The target is a LytTr DNA-binding domain-containing protein from Geosporobacter subterraneus.

Target sequence: MKPFSEERLDITIQRLRKGCTHKLASYDYNQEKMLDCFVNLKLMDKIAVWDQEKIKIIDFQEILYVTVEGRQSVIITEFGRFFVHLNLKELEVKLPKEKFFRTHRAFIINLENIDEISLWFNNTFVVRMKNCRDEIPVSRTFVKEFRNAIGL

Starting minibinder sequence: MREFDVDGAHVELYGDDDDPTLHLLIIRFPDGERYRSPIPPPAYAARNLDKLSEEEARAGIREAIRRYQ

In silico complex, binder last:
Amino acid sequence: MKPFSEERLDITIQRLRKGCTHKLASYDYNQEKMLDCFVNLKLMDKIAVWDQEKIKIIDFQEILYVTVEGRQSVIITEFGRFFVHLNLKELEVKLPKEKFFRTHRAFIINLENIDEISLWFNNTFVVRMKNCRDEIPVSRTFVKEFRNAIGL
Amino acid sequence: MREFDVDGAHVELYGDDDDPTLHLLIIRFPDGERYRSPIPPPAYAARNLDKLSEEEARAGIREAIRRYQ
Repeated sequence: MKPFSEERLDITIQRLRKGCTHKLASYDYNQEKMLDCFVNLKLMDKIAVWDQEKIKIIDFQEILYVTVEGRQSVIITEFGRFFVHLNLKELEVKLPKEKFFRTHRAFIINLENIDEISLWFNNTFVVRMKNCRDEIPVSRTFVKEFRNAIGL
Repeated sequence: MREFDVDGAHVELYGDDDDPTLHLLIIRFPDGERYRSPIPPPAYAARNLDKLSEEEARAGIREAIRRYQ
């Protein structure tokens, strides 16, 4: 699972940390964009997010779903939960639309990791992801597009 | 948001503004496991969160725990 050489990762982080000094605080938006672009260009099918003072690199395939806990977004994988400083709207932009679907104002699921879809009340659905017991709602707002996305 | 302690588990219940059948439970078990589910029926899931009695909420929570187990 180690796709990154330590030398390459180290160089990338040093550049980003130097750009994130107090002098560059007034350019935080531009620095964050550069980080996302730089890391994404080097990591096919992966998303990089800041987790406190570390860059966390997560394969799209590992993501089961994304939700909100408290005031933070959290990426749920088979192997862990990763809190991120991006809201769901921002994460929708970073995640490929052909693989990820917003089912609810508080949920984005990975369509490739769906295990089971069950009927719920009022012609809505709940979705269960592979190797996960959580039941994720598909709210009425998203039901029509969800049916189209999965061929129902 | 409403909070409950049921059978040793800590439970948060989040209301859905548009669809009361989609009120969301987040259950944290004593062993650290987490479980998310819309609050299960029968009649309790159809109620507005503000009008859902504590007894009704706890009944739905116990049903969700039963389904998880």

All structures, and all gains and losses in binding, are computational estimates rather than measurements.

Round 1 mutates the binder from P to E at position 41 and R to K at position 67. Loop residue P41 rests on target F121, and helix residue R67 hydrogen-bonds through its backbone to target R133. For this variant, predicted binding deteriorates. K67 keeps that bond and adds a salt bridge to target E135, but E41 finds no lasting partner. Binder Y35 and R36 also lose contacts with target D134, which may help outweigh the gain.

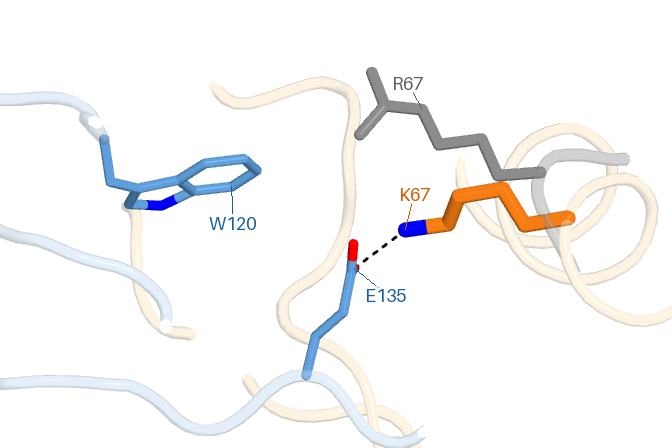
R to K at position 67 near target W120 and E135, with the old side chain gray, the new one orange and target residues blue. These views use one predicted model apiece and draw its polar contacts as dashes; the description keeps to bonds found in a majority of the models.

Round 2 tries L to M at position 24, R to H at 36, P to M at 41 and Y to D at 68. L24, P41 and Y68 lie against target F107, F121 and R133 respectively, while R36 forms salt bridges with target E69 and D134. The set seems to hurt predicted binding badly. No reliable bound arrangement emerges, perhaps because so many contacts are disturbed at once.

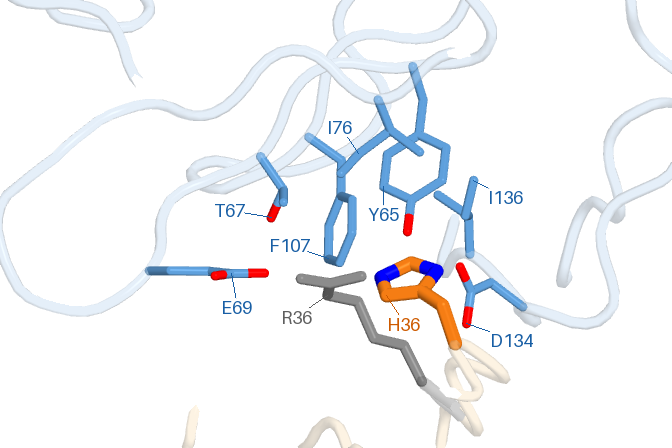
R to H at position 36, overlaid on the earlier pose, near target Y65, E69, F107 and D134.

Round 3 changes P to A at position 41 and R to L at 67, residues that touch target F121 and R133 respectively. With these mutations, the modelled binder appears to bind far less tightly. Its placement becomes uncertain, leaving no contacts to explain the drop.

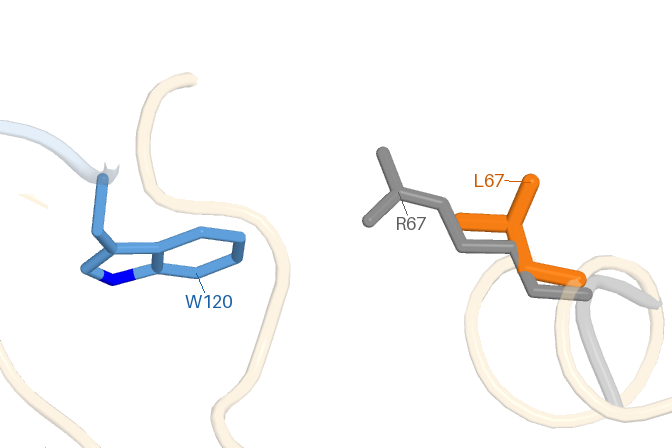
R to L at position 67, overlaid on the earlier pose, near target W120.

Round 4 introduces L to Y at position 22 and R to Y at 36. L22 sits against target P137 and S139, and R36 reaches target Y65 and F107 as well as its acidic partners. For this pair, computed binding deteriorates. Y22 adds contact with target W120. Y36 keeps the backbone bonds and hydrogen-bonds to target E69, but gives up the salt bridges and target Y65 and F107, a plausible source of the loss.

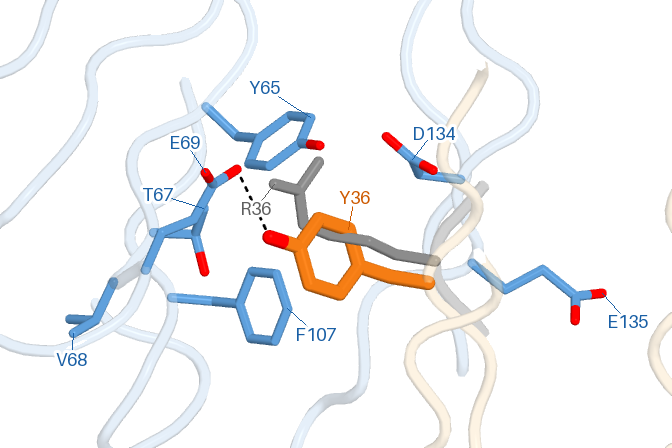
R to Y at position 36, with target Y65, T67, E69, F107, D134 and E135.

Round 5 makes four strand mutations: L to F at position 24, Y to L at 35, R to Q at 36 and P to I at 38. On the target, L24 touches F107, Y35 spans R133 to E135, R36 bridges E69 and D134, and P38 meets W120 and E135. The combination seems to help predicted binding and becomes the running best. F24 now also reaches target P137, L35 retains only target R133, and Q36 loses the salt bridges but adds a hydrogen bond to the backbone of target E135. I38 extends to target V126 and P137 and makes a backbone hydrogen bond to target E135, which proline, lacking an amide hydrogen, cannot donate. Fuller nonpolar packing and added hydrogen bonding likely contribute, though no mutation is isolated.

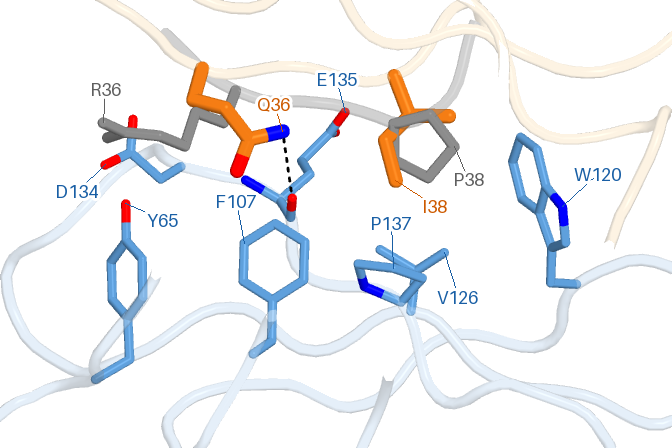
R to Q at position 36 and P to I at 38, with target F107, W120, V126, E135 and P137.

Round 6 changes F to K at position 24 and R to K at 34. F24 covers target F107 and P137, while R34 pairs with target E69 and lies against the like-charged target R81. With both lysines, the binder is predicted to bind much less tightly. K34 keeps the same partners. K24 still touches target F107 and bonds to the backbone of target V68, but leaves P137. Placing a charge on this nonpolar patch is probably costly.

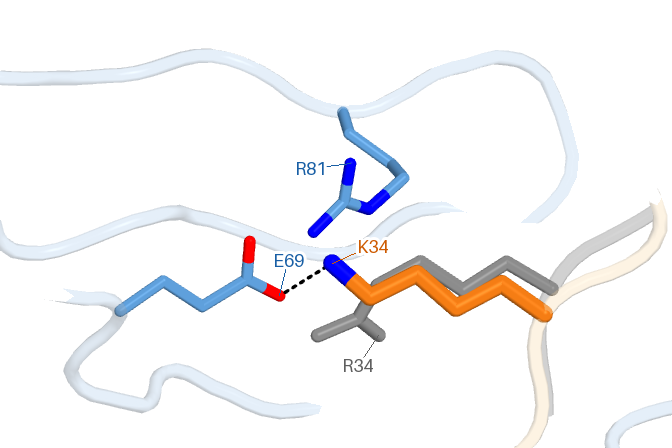
R to K at position 34, beside target E69 and R81.

Round 7 tests Q to P at position 36 and A to S at 45. Q36 pairs backbone to backbone with target E135, whereas A45 has no regular partner. For this variant, predicted binding deteriorates sharply. The complex is no longer modelled with confidence, possibly because proline disrupts the strand pairing.

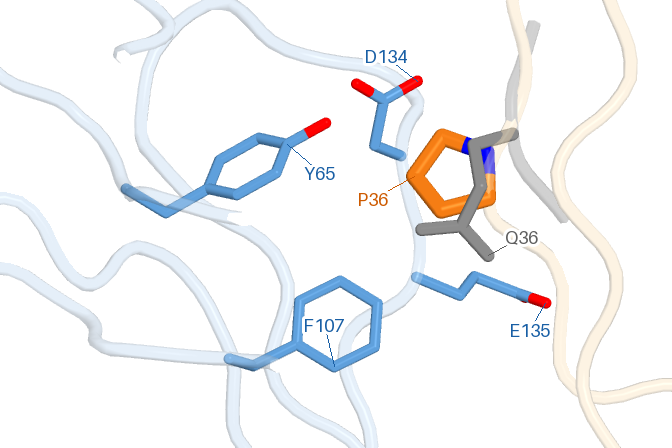
Q to P at position 36, with target Y65, F107, D134 and E135.

Round 8 combines D to E at position 17, L to D at 35, Q to E at 36 and P to Y at 42. On the target, D17 pairs with R105, L35 leans on R133, Q36 engages F107, D134 and E135, and P42 grazes F121. These mutations seem to hurt computed binding severely. No convincing complex forms, and one possible cause is repulsion between the new strand acids and target D134 and E135.

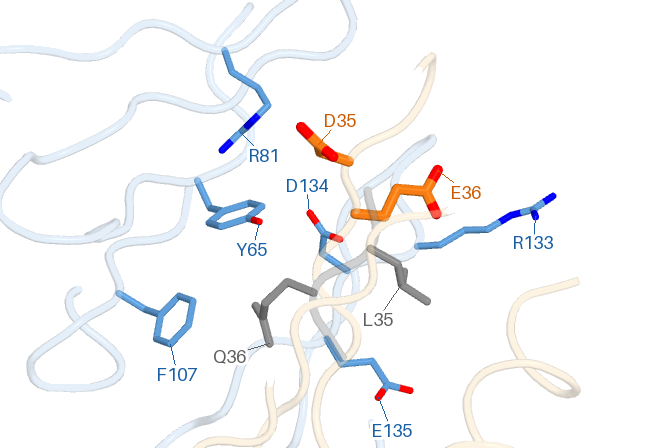
Q to E at position 36 and L to D at 35, overlaid on the earlier pose, near target R133, D134 and E135.

Round 9 makes R to E at position 34 and L to H at 35. R34 contacts target E69 and R81, and L35 rests on target R133. With this pair, the modelled binder appears to bind less tightly. E34 gains a salt bridge to target R81 but now faces a like charge in target E69, while H35 only skims target R133 and D134. Since the reversal trades one repulsion for another, poorer packing may tip the balance.

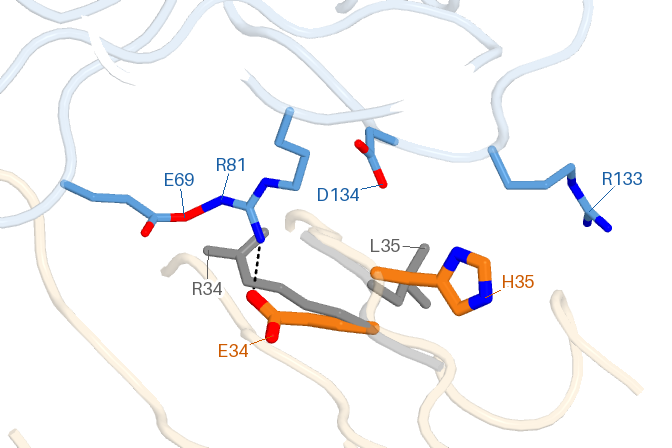
R to E at position 34 and L to H at 35, with target E69, R81, R133 and D134.

Round 10 applies D to L at position 16, T to M at 21, R to E at 34 and R to H at 67. In the running best, D16 engages target H104 and R105, T21 has no stable contact, and R34 and R67 form salt bridges with target E69 and E135 respectively. For this variant, expected binding deteriorates greatly. The binder cannot be placed reliably, which may reflect the removal of several charge pairs together.

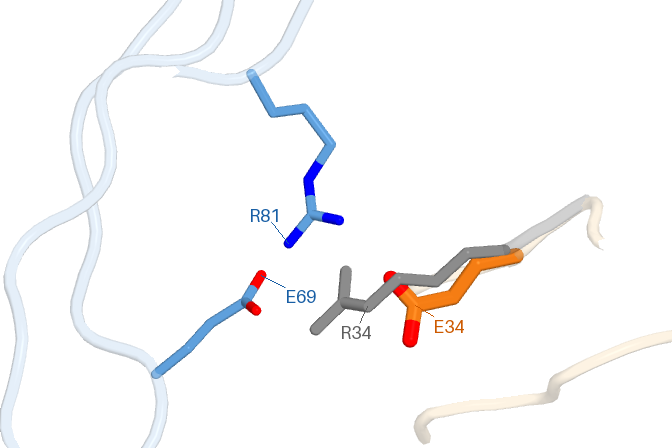
R to E at position 34, overlaid on the earlier pose, beside target E69 and R81.

Round 11 changes I to S at position 38 and P to M at 41. I38 nestles among target W120, V126, E135 and P137, and P41 touches target F121. The pair seems to hurt predicted binding heavily. No dependable binding mode remains, plausibly because small, polar serine cannot cover the surface that isoleucine does, although the methionine may contribute.

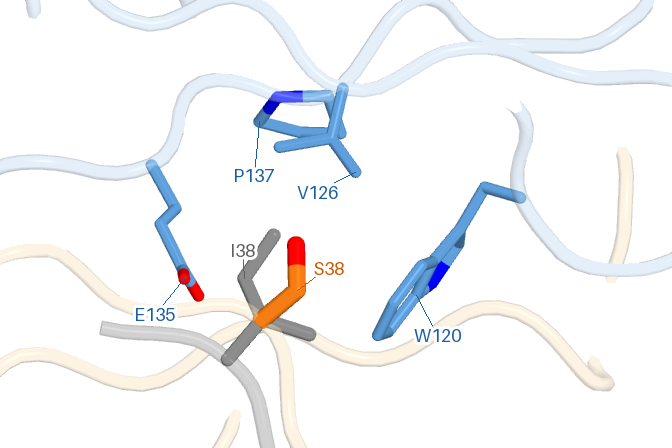
I to S at position 38, with target W120, V126, E135 and P137.

Round 12 tries P to I at position 42 and Y to W at 68. P42 brushes target F121, and Y68 meets target R133 through both packing and a backbone hydrogen bond. With these mutations, the binder is expected to bind less tightly. I42 makes no lasting contact, W68 keeps the packing without the bond, and binder D18 loses a salt bridge to target R105. These losses may add up.

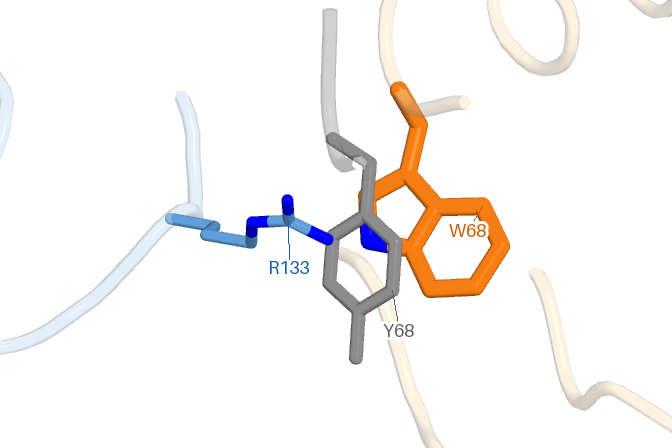
Y to W at position 68, beside target R133.

Round 13 introduces Q to I at position 36 and P to I at 41. Q36 hydrogen-bonds to target D134 and E135, and P41 sits on target F121. For the double isoleucine variant, predicted binding falls steeply. The bound geometry is uncertain, but isoleucine cannot reproduce glutamine's side-chain hydrogen bond, which could be part of the cause.

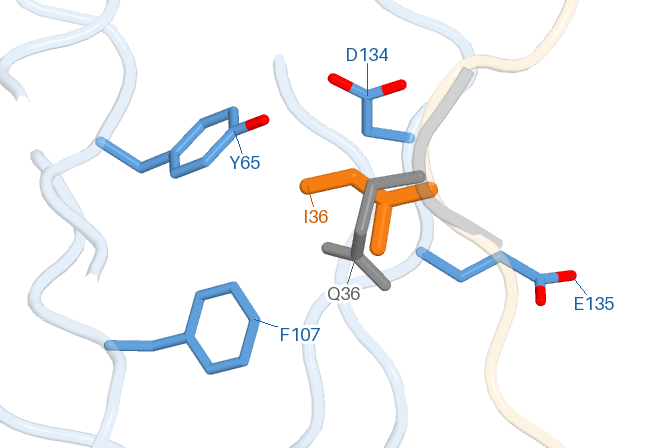
Q to I at position 36, with target Y65, F107, D134 and E135.

Round 14 makes two loop mutations, L to I at position 22 and R to G at 47. L22 touches target P137, while R47 has no consistent target partner. Together they seem to help predicted binding greatly, and both enter the running best. I22 contacts target W120 as well as P137, and binder I38 now reaches target I136, although binder P41 leaves target F121. A snugger nonpolar cluster is a plausible reason. G47 stays off the interface, but an effect on loop shape cannot be excluded.

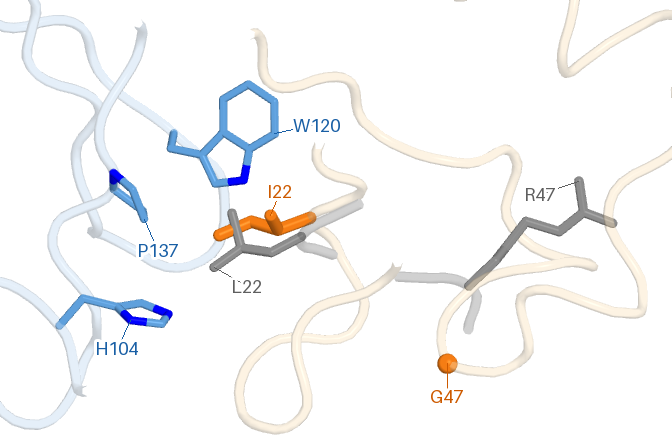
L to I at position 22 and R to G at 47, with target H104, W120 and P137.

Round 15 changes F to V at position 24 and L to V at 35. F24 lies across target F107 and P137, and L35 against target R133. With both valines, the modelled binder appears to hold the target less tightly. V35 preserves its contact, but V24 loses both partners, probably because it is too short to reach them.

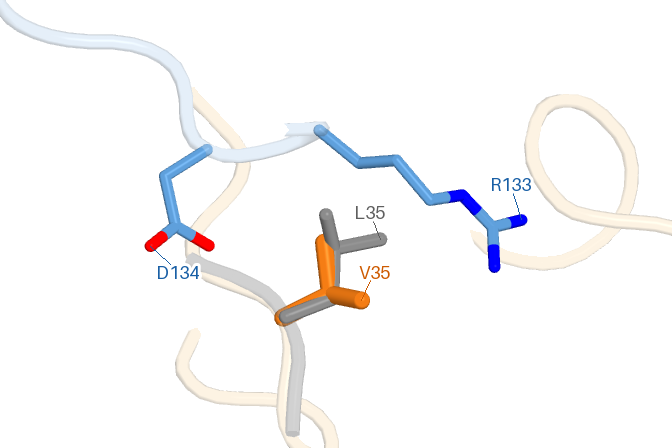
L to V at position 35, beside target R133 and D134.

Round 16 combines D to Y at position 17, L to H at 35, I to N at 39 and R to H at 67. D17 and I39 lightly touch target R105 and W120 respectively, L35 rests on target R133, and R67 engages target R133 and E135. For this variant, computed binding deteriorates. Y17 settles against target R105 and N39 remains marginal. H35 slips off target R133 and H67 lacks the salt bridge to target E135, two likely costs.

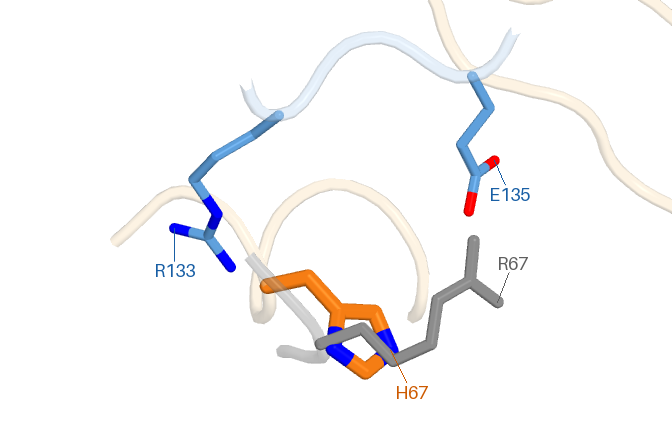
R to H at position 67, with target R133 and E135.

Round 17 tests F to L at position 24, R to K at 34, I to W at 38 and I to F at 39. On the target, F24 covers F107 and P137, R34 pairs with E69, I38 fits among W120, V126 and I136, and I39 grazes W120. The set seems to hurt predicted binding drastically. There is no trustworthy complex to inspect, though tryptophan may be too bulky for position 38.

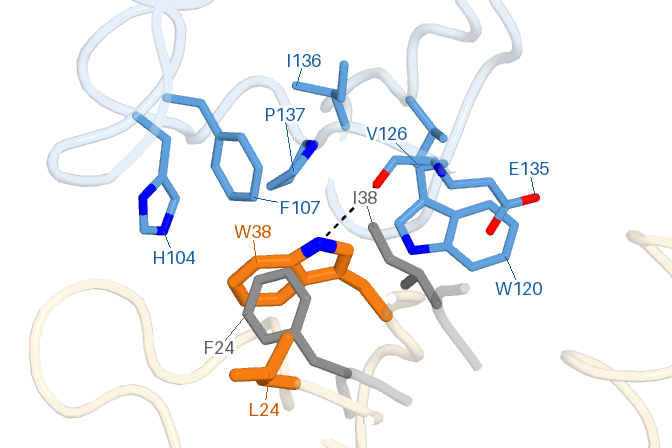
I to W at position 38 and F to L at 24, with target F107, W120, V126, I136 and P137.

Round 18 makes R to Q at position 34 and L to F at 35, where R34 contacts target E69 and R81 and L35 contacts target R133. With this pair, the binder is predicted to bind less tightly. Neutral Q34 only brushes the arginine's partners, and F35 exchanges target R133 for a faint touch on target D134. The missing salt bridge and packing probably both count.

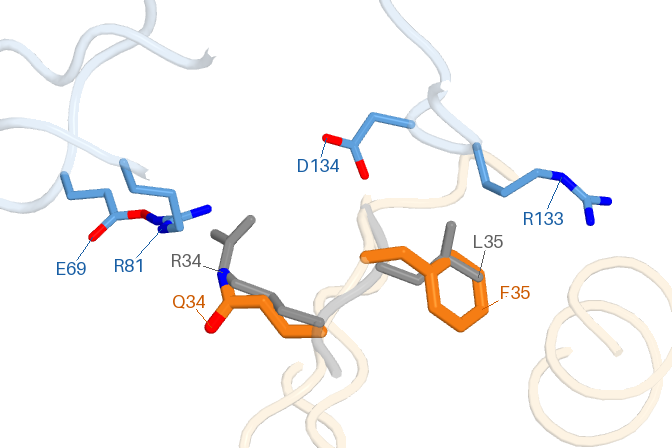
R to Q at position 34 and L to F at 35, with target E69, R81, R133 and D134.

Round 19 changes L to I at position 35 and Y to R at 44. L35 leans on target R133, and loop residue Y44 has no persistent target contact. For this variant, predicted binding improves, making it the running best. I35 keeps the contact and R44 gains none. Target R133 acquires a salt bridge with binder E33 and loses its bond to the backbone of binder R67. The same exchange occurs in round 15, so the contacts alone do not explain the gain.

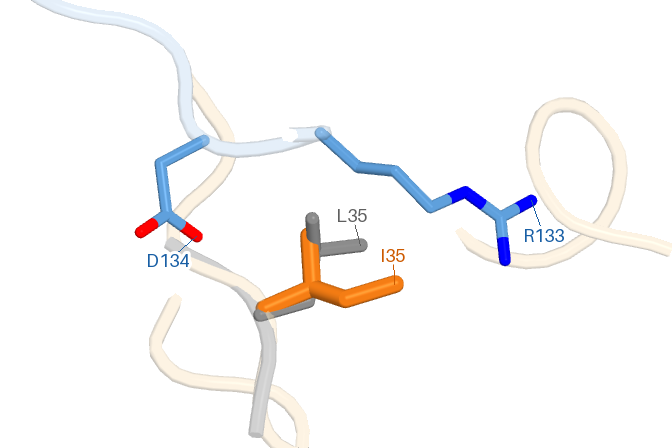
L to I at position 35, beside target R133 and D134.

The best design overall carries the mutations of rounds 5, 14 and 19. It has a confidently modelled interface and is predicted to bind far better than the start.

Final sequence: MREFDVDGAHVELYGDDDDPTIHFLIIRFPDGERIQSIIPPPARAAGNLDKLSEEEARAGIREAIRRYQ

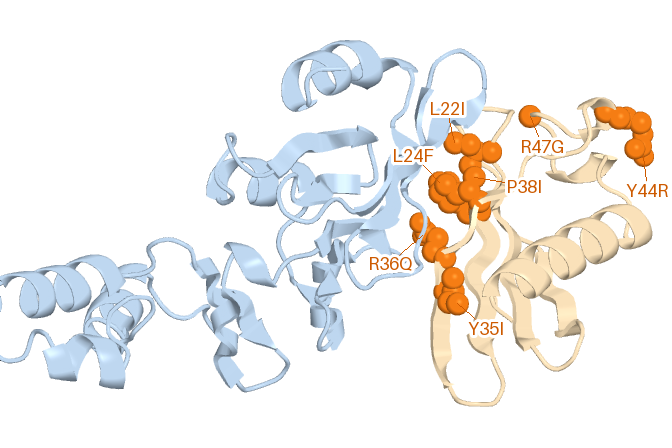
The final complex, with the target pale blue, the binder pale orange and side chains that differ from the start as orange spheres.

The predictions favor a binder strand that pairs with the target backbone at E135, flanked by nonpolar side chains covering target F107, W120, V126, I136 and P137. On the binder, that means glutamine at 36 for hydrogen bonding, isoleucine at 22 and 38, and phenylalanine at 24. Against target R133, they favor an aliphatic residue at binder position 35, preferably isoleucine, and tyrosine at 68. Around this core they favor complementary polar groups: binder aspartates 16 to 18 facing target H104 and R105, binder E33 facing target R133, and binder arginines 34 and 67 facing target E69 and E135.

The predictions disfavor lysine or valine at binder position 24, serine or tryptophan at 38, acidic or aromatic residues at 35, and proline, glutamate or isoleucine at 36. Every variant that replaces binder R34, P41, R67 or Y68 also fares worse. Because each round changes several residues, these preferences come from combinations, and the share of any single mutation remains an inference.